Reading a minibinder's interface, edit by edit

The surface this binder covers combines several helices with loops from both ends of the target's chain, and mixes oily side chains with charged ones. The target is a carboxymuconolactone decarboxylase family protein from Amycolatopsis, possibly a single domain of it, and the binder has 89 residues. Every structure and effect on binding described here comes from computation, with no experiment behind it.

Target sequence: MSQRISLNRRAPGLLKQLIELNNSIKKVAAEAGLDQRLLELLKIRTSQLNGCAFCLDMHVREAMESGETHKRIYLLSAWRDANVYTDQERSALALADAMTRLSETQDVADEVYEEALAHLTEDQYTAVGWAVTVMNAFNRLNVTSHTPVPE

Starting binder: VDDYIYLESYDLKFMYFLVMFFGRDVTVEPLKDDKGKIYYRARIKLKFAKDLKTFFKNFGDMFDNYDDILKYFASEFKLNKELLKYLLQ

Here is the predicted structure of the unmutated complex.
Amino acid sequence: MSQRISLNRRAPGLLKQLIELNNSIKKVAAEAGLDQRLLELLKIRTSQLNGCAFCLDMHVREAMESGETHKRIYLLSAWRDANVYTDQERSALALADAMTRLSETQDVADEVYEEALAHLTEDQYTAVGWAVTVMNAFNRLNVTSHTPVPE
Amino acid sequence: VDDYIYLESYDLKFMYFLVMFFGRDVTVEPLKDDKGKIYYRARIKLKFAKDLKTFFKNFGDMFDNYDDILKYFASEFKLNKELLKYLLQ
């Protein structure tokens, strides 16, 4: 992979603000009663969809440190067919998929929205939406900058 | 060798932040301590010391025991204390 100008290194103050926003979202999610484990699944899934190897490596390892299982991680690419996720997790994964594929579909279908609110409170739904939005931002920064996977 | 700064930490998040910031200008390797616990060693060329100061200025307060993370190997010079003071203030 070619070396590129790093968007992160060129603007450390902007990266700091994005990290601080992510930390605020984590707090909003906790206050809404949303499981940290679910947030990590959404970060992993979003990173799979955007092809961000750096983000995928980081968030899989963080999920494992927080008690996530190998099985739930390696089945995540096929989550629609897997029976290892709760209805709440499945509804949040569907929302993350839809939000991440916006350039392809130009829509988040009403069914996806309605299913999310069937299993998430409005506060939890809000936290999920913001977490997926910010994860997409990190994916863009790292993929564009060719951020390497650490050994 | 006097060309490199070495940082060691058990904090994997710290190492990911270094890689996210430095890209290919940092190398991170996993190591095992005497008890078999994994820790990490980051290597950064000395010419990037100013960038490392910028990194700590922006992100240093995000890590527990950040003053204990800094470790530096100099094969020819005893600059650990001076370099650490420069990087921290």

The binder's first helix lies across target Phe54, Arg61, Pro148 and Pro150 and reaches Arg9, while its second covers target Pro12, Leu15, Lys16 and Ile19. Each step edits the current lead, meaning the best design so far, and is compared with it. All edits are to the binder.

The first step is Y16F+F21S+D25E+N58D. Binder Tyr16 rests against target Phe54, Met58, Arg61 and Pro150 and hydrogen-bonds to Asp57. Binder Phe21 and Asp25 meet target Arg9, and binder Asn58 meets target Pro12 and Lys16. In which direction does this set push binding?

Prediction: Steeply downward. The variant cannot be placed reliably on the target, so contacts cannot tell us which edit is responsible.

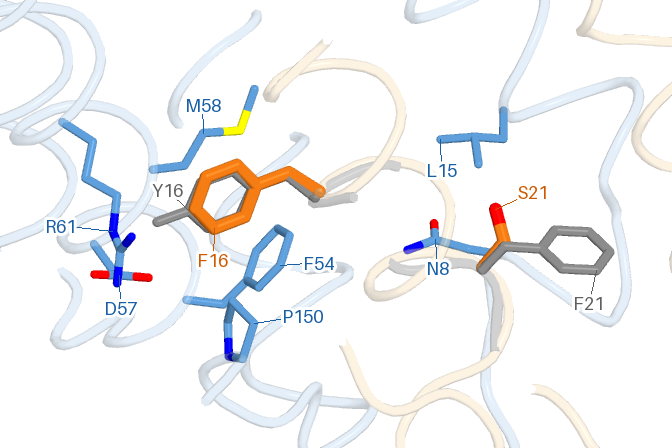
Y16F and F21S near target Leu15, Phe54, Asp57 and Arg61, with old side chains gray, new ones orange and target residues blue. These views use one predicted model apiece and draw its polar contacts as dashes; the text goes by what most predictions agree on, which may be fewer bonds.

Binder Phe22 hydrogen-bonds through its backbone to target Arg9. Any binding penalty from F22D?

Prediction: Yes, a penalty. The aspartate forms a salt bridge with Arg9 and touches target Ser6, and binder Phe21 gains contacts. However, binder Phe17 loses target Ile19, binder Thr54 loses target Pro12, and binder Tyr16 loses its bond to the target Asp57 backbone. The new charge pair seems to cost a good fit elsewhere.

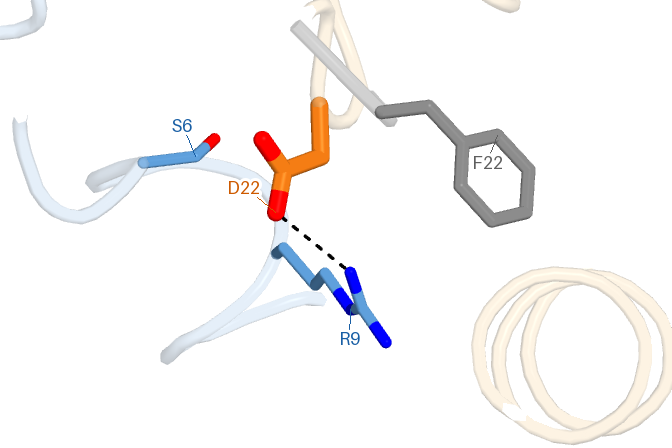
F22D beside target Ser6 and Arg9.

Binder Val19 nestles among target Phe54, Pro148 and Pro150. Is this binder improved by V19S?

Prediction: It appears not; binding worsens. Serine keeps only Pro150, and is probably too small to fill the space between these nonpolar rings.

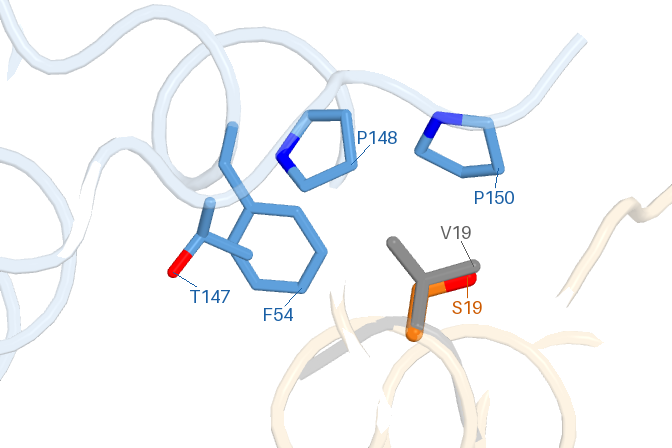
V19S with target Phe54, Pro148 and Pro150.

Binder Phe21 leans on target Arg9. Which way does F21L push binding?

Prediction: Downward. Leucine trades Arg9 for target Asn8 and Leu15. A flat aromatic ring can lie along an arginine side chain, and a branched aliphatic group is likely a poorer partner.

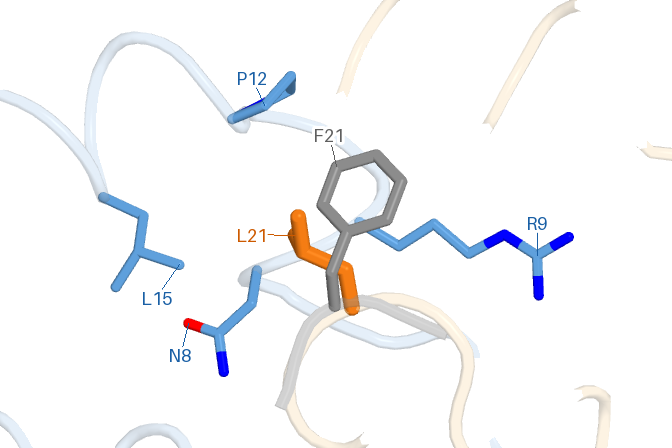
F21L among target Asn8, Arg9 and Leu15.

Binder Arg24, in the loop after the first helix, touches target Met1 and Pro148 and hydrogen-bonds to the Met1 backbone. Any binding penalty from R24Q?

Prediction: None; it's a bonus, and this variant becomes the current lead. Glutamine bonds to the backbone of both Met1 and Ser2 of the target and lies against Gln3 and Pro148. A shorter, neutral amide, able to donate and accept hydrogen bonds, may suit this exposed backbone better.

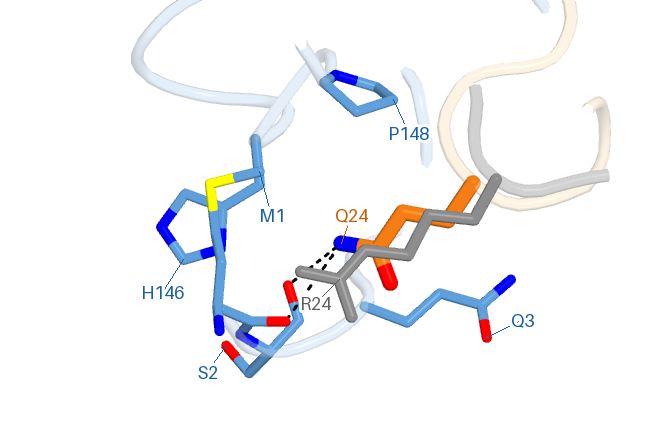
R24Q near target Met1, Ser2, Gln3 and Pro148.

Next comes Q24E+Y40A+N58A+F59W. Binder Gln24 holds the start of the target chain, and binder Tyr40 grazes target Arg61. Binder Asn58 and Phe59 both touch target Pro12, with Phe59 also covering Leu15, Lys16 and Ile19. Is the binder improved by these edits?

Prediction: It appears not; binding worsens. The glutamate keeps only target Pro148, the alanine at 40 is out of reach, and neither Ala58 nor Trp59 holds target Pro12. Binder Leu12 also slips off target Arg61. Any of these losses could contribute.

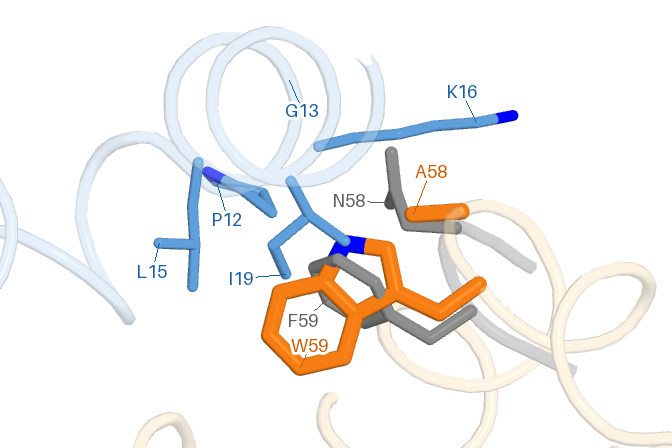
F59W and N58A facing target Pro12, Leu15, Lys16 and Ile19.

Binder Asn58 sits against target Pro12, and its backbone bonds to target Lys16. In which direction does N58D alone push binding?

Prediction: Downward. The backbone bond survives, but the Pro12 contact goes and no salt bridge to Lys16 appears. A charged carboxylate is plausibly less comfortable against proline than a neutral amide.

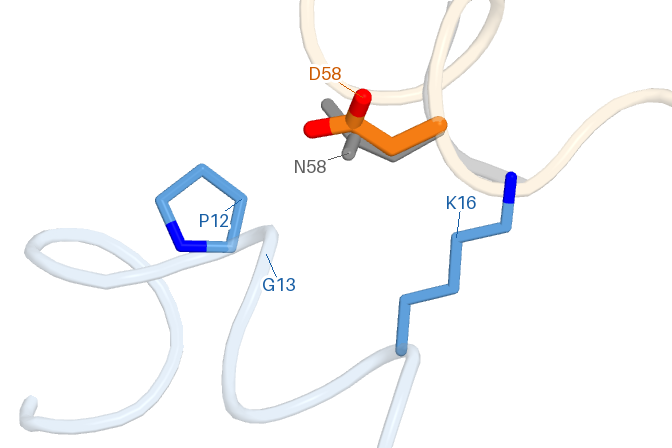
N58D beside target Pro12, Gly13 and Lys16.

Now consider Y16I+M20I+F21V+F22Y. Binder Tyr16 hydrogen-bonds to target Asp57 and Arg61, binder Met20 reaches target Leu15, Phe54 and Phe138, and binder Phe21 and, faintly, Phe22 touch target Arg9. Any binding penalty?

Prediction: Yes, a heavy one, and no dependable bound arrangement emerges. Isoleucine and valine branch close to the backbone, so they may strain the helix as well as shorten its reach, though no single edit can be blamed.

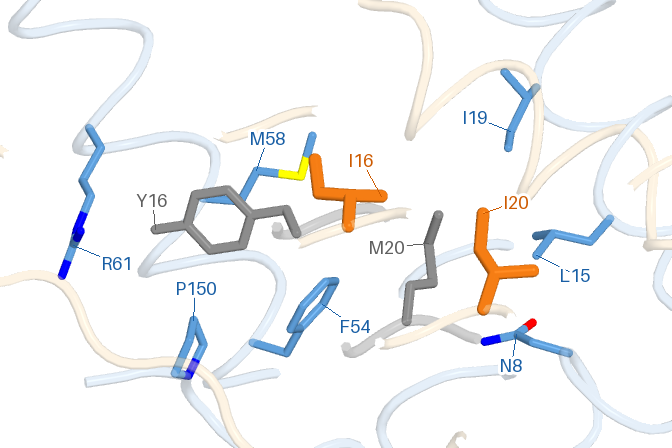
M20I and Y16I, overlaid on the earlier design's pose, near target Leu15, Phe54, Met58 and Arg61.

Take V19T+E29V+Y40R+N80H. Binder Val19 sits among target Phe54, Pro148 and Pro150. On the binder's strands, Glu29 brushes target Glu151 and Tyr40 brushes target Arg61, while binder Asn80 has no lasting contact. Is the binder improved by this combination?

Prediction: It appears so, and all these edits enter the current lead. Threonine, shaped like valine, keeps the same neighbours. Binder Arg40 bonds to the target Glu151 backbone despite lying near the like-charged Arg61, and binder Phe21 gains a backbone bond to target Ser6. Binder Val29 still only brushes Glu151, though an acid near an acid is gone, and His80 stays uninvolved. The credit cannot be divided.

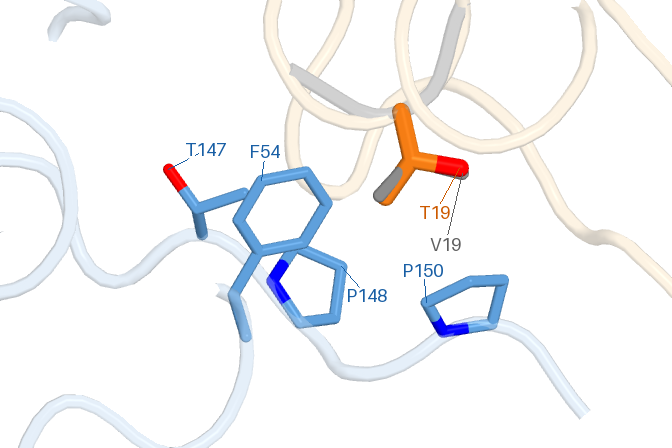
V19T with target Phe54, Pro148 and Pro150.

The next step is Y16F+F22Y+V28T+F48Y. Binder Tyr16 bonds to target Asp57 and Arg61. Binder Val28 touches target Pro150 and pairs backbones with Glu151, while binder Phe22 and, marginally, Phe48 meet target Arg9. Where does this push binding?

Prediction: Downward. Binder Phe16 keeps the ring contacts but loses the hydrogen bonds, Thr28 lets go of target Pro150, and the new tyrosines add nothing. Other contacts shift both ways. The missing hydroxyl at 16 is a reasonable suspect, but it is not tested alone.

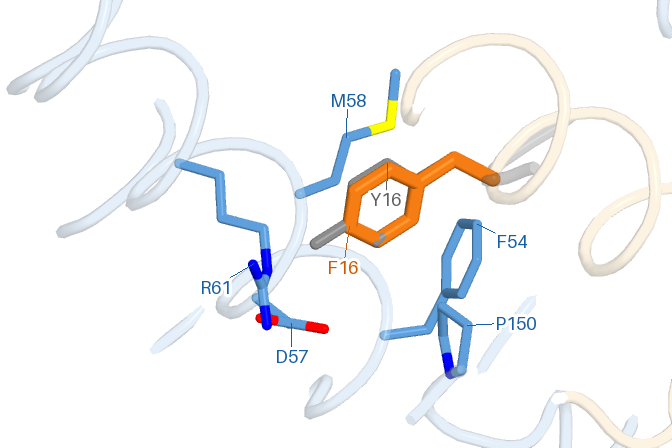
Y16F among target Phe54, Asp57, Met58, Arg61 and Pro150.

Binder Lys35 lies in a loop with no persistent hold on the target. Any binding penalty from K35N?

Prediction: Essentially none, and no bonus either, so the lead stands. Asparagine is likewise unengaged, which probably explains the indifference.

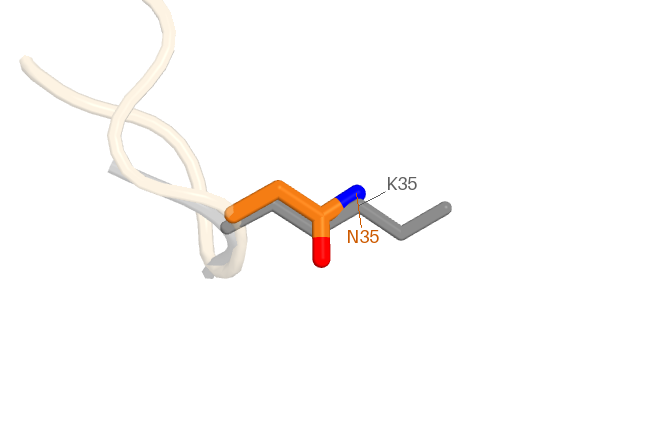
K35N, with no target residue near enough to draw.

Binder Tyr86, in the third helix, is also clear of the target. Is the binder improved by Y86F?

Prediction: It appears not; little changes, and the edit is left behind. Phenylalanine finds no partner either, so the hydroxyl here seems unimportant to the interface.

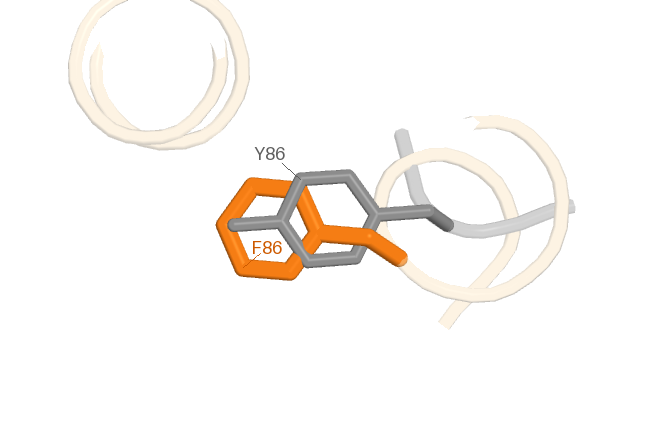
Y86F, with no target residue close enough to show.

Binder Pro30, on the second strand, rests against target Glu151. In which direction does P30R push binding?

Prediction: Nowhere; it stays roughly put, and the lead keeps its proline. Arginine retains the contact and adds a hydrogen bond through its backbone, but forms no salt bridge. The contacts do not explain why the extra bond brings no gain.

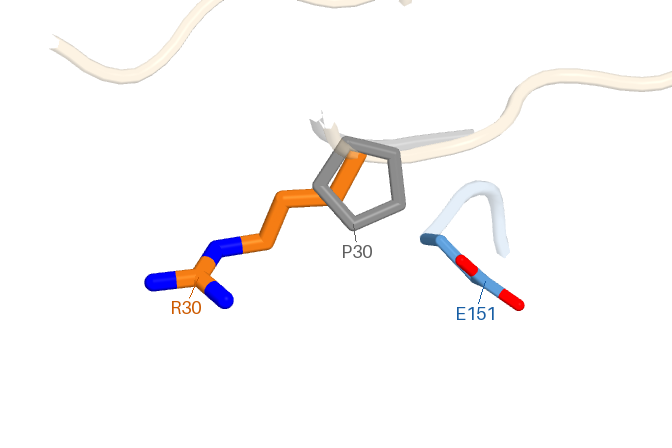
P30R beside target Glu151.

In the current lead, binder Leu12 only skims target Arg61 and Glu65. Any binding penalty from L12M?

Prediction: None; it's a bonus, and the edit joins the lead. Methionine settles against target Arg61 and Pro150. Its longer, flexible chain likely reaches surface that leucine cannot.

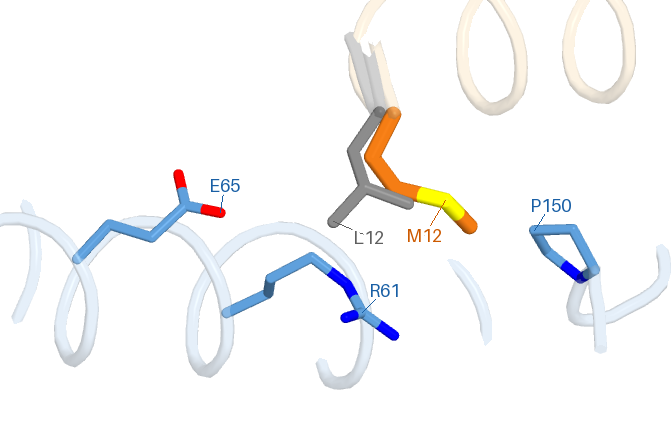
L12M near target Arg61, Glu65 and Pro150.

Binder Thr19 fits among target Phe54, Pro148 and Pro150. Is the binder improved by T19F?

Prediction: It appears not; binding worsens. The ring picks up target Val149 but leaves Phe54. Binder Met12 also loses target Pro150, and binder Phe21 and Phe22 give up contacts with target Ser6 and Arg9. Taken with the serine result, this suggests a space sized for valine or threonine.

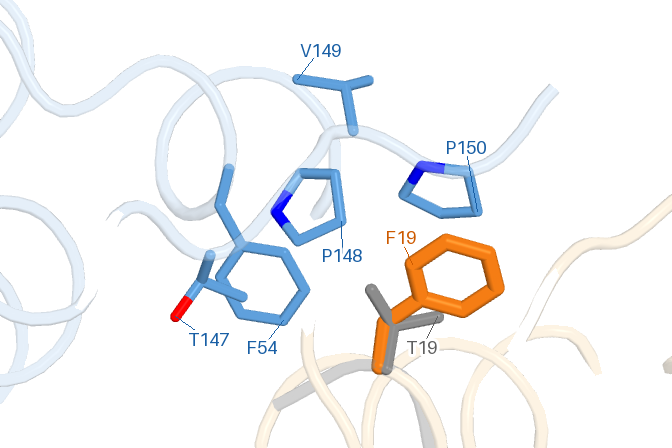
T19F with target Phe54, Pro148, Val149 and Pro150.

Consider F17M+F22L+D25P+N58P. Binder Phe17 touches target Ile19, and binder Phe22 touches target Arg9. Binder Asp25 bonds to target Gln3 and forms a salt bridge with Arg9, while binder Asn58 meets target Pro12 and Lys16. Which way does this set push binding?

Prediction: Sharply downward, with no trustworthy placement on the target. Proline at 25 cannot form the salt bridge, and proline at 58 may distort the second helix, but their effects are not separated from the rest.

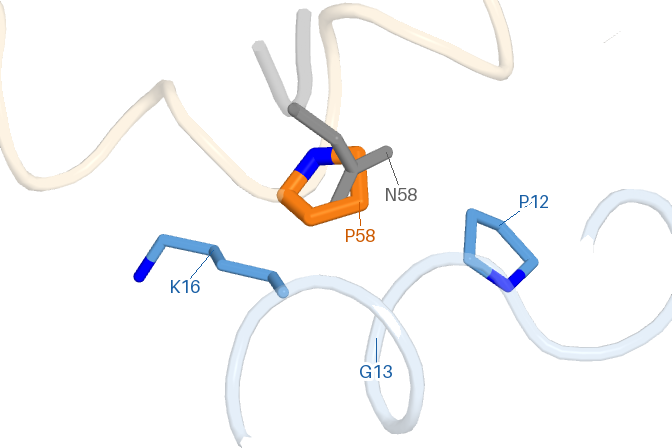
N58P near target Pro12, Gly13 and Lys16.

Now take M20L+Q24M+R40K+F59V. Binder Met20 reaches target Leu15, Phe54 and Phe138, and binder Gln24 and Arg40 bond to the backbones of target Ser2 and Glu151, respectively. Binder Phe59 covers target Pro12, Leu15, Lys16 and Ile19. Any binding penalty?

Prediction: Yes, a large one. Binder Lys40 behaves much like arginine, but Leu20 misses target Phe138, Met24 makes no hydrogen bond, and Val59 scarcely reaches target Leu15 and Ile19. Binder Met12 and Asn58 also lose contacts. Thinner nonpolar packing probably matters, though the edits are confounded.

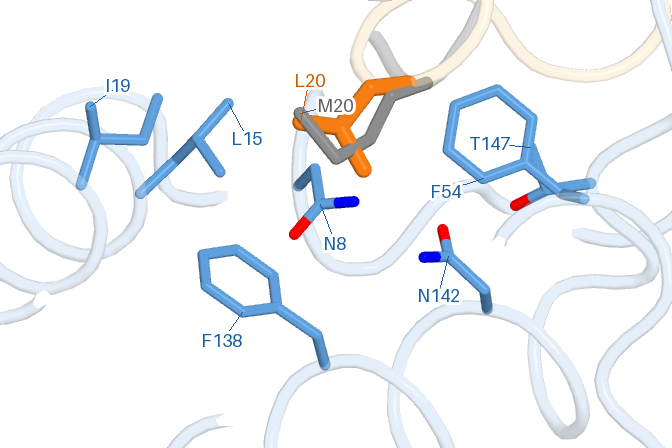
M20L among target Asn8, Leu15, Phe54 and Phe138.

The best design overall carries L12M+V19T+R24Q+E29V+Y40R+N80H. It is predicted to bind far better than the start, and its interface is modelled with confidence.

Final binder: VDDYIYLESYDMKFMYFLTMFFGQDVTVVPLKDDKGKIYRRARIKLKFAKDLKTFFKNFGDMFDNYDDILKYFASEFKLHKELLKYLLQ

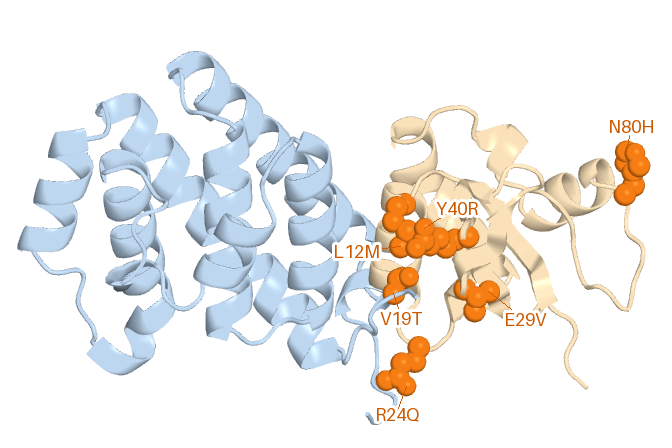
The final complex, with the target pale blue, the binder pale orange and side chains that differ from the start as orange spheres.

What does this target want? Single edits give the clearest guidance. The predictions favor methionine at binder position 12 to reach target Arg61 and Pro150, and a small branched side chain at 19 between target Phe54 and the prolines. They also favor an aromatic ring at 21 against target Arg9, glutamine at 24 for the start of the target chain, and neutral asparagine at 58 beside target Pro12.

Combined edits suggest, less firmly, keeping binder Tyr16 for its hydrogen bonds to target Asp57 and Arg61, Met20 for its reach to target Phe138, and Phe59 for its cover of the target helix from Pro12 to Ile19. Binder Asp25 and Asp51 supply modelled salt bridges to target Arg9, while binder Val28 and Arg40 hold the backbone of target Glu151.

The predictions argue against serine or phenylalanine at binder position 19, leucine at 21, and aspartate at 22 or 58, even though a positive target residue lies nearby. They show little to gain from the edits at 30, 35 and 86.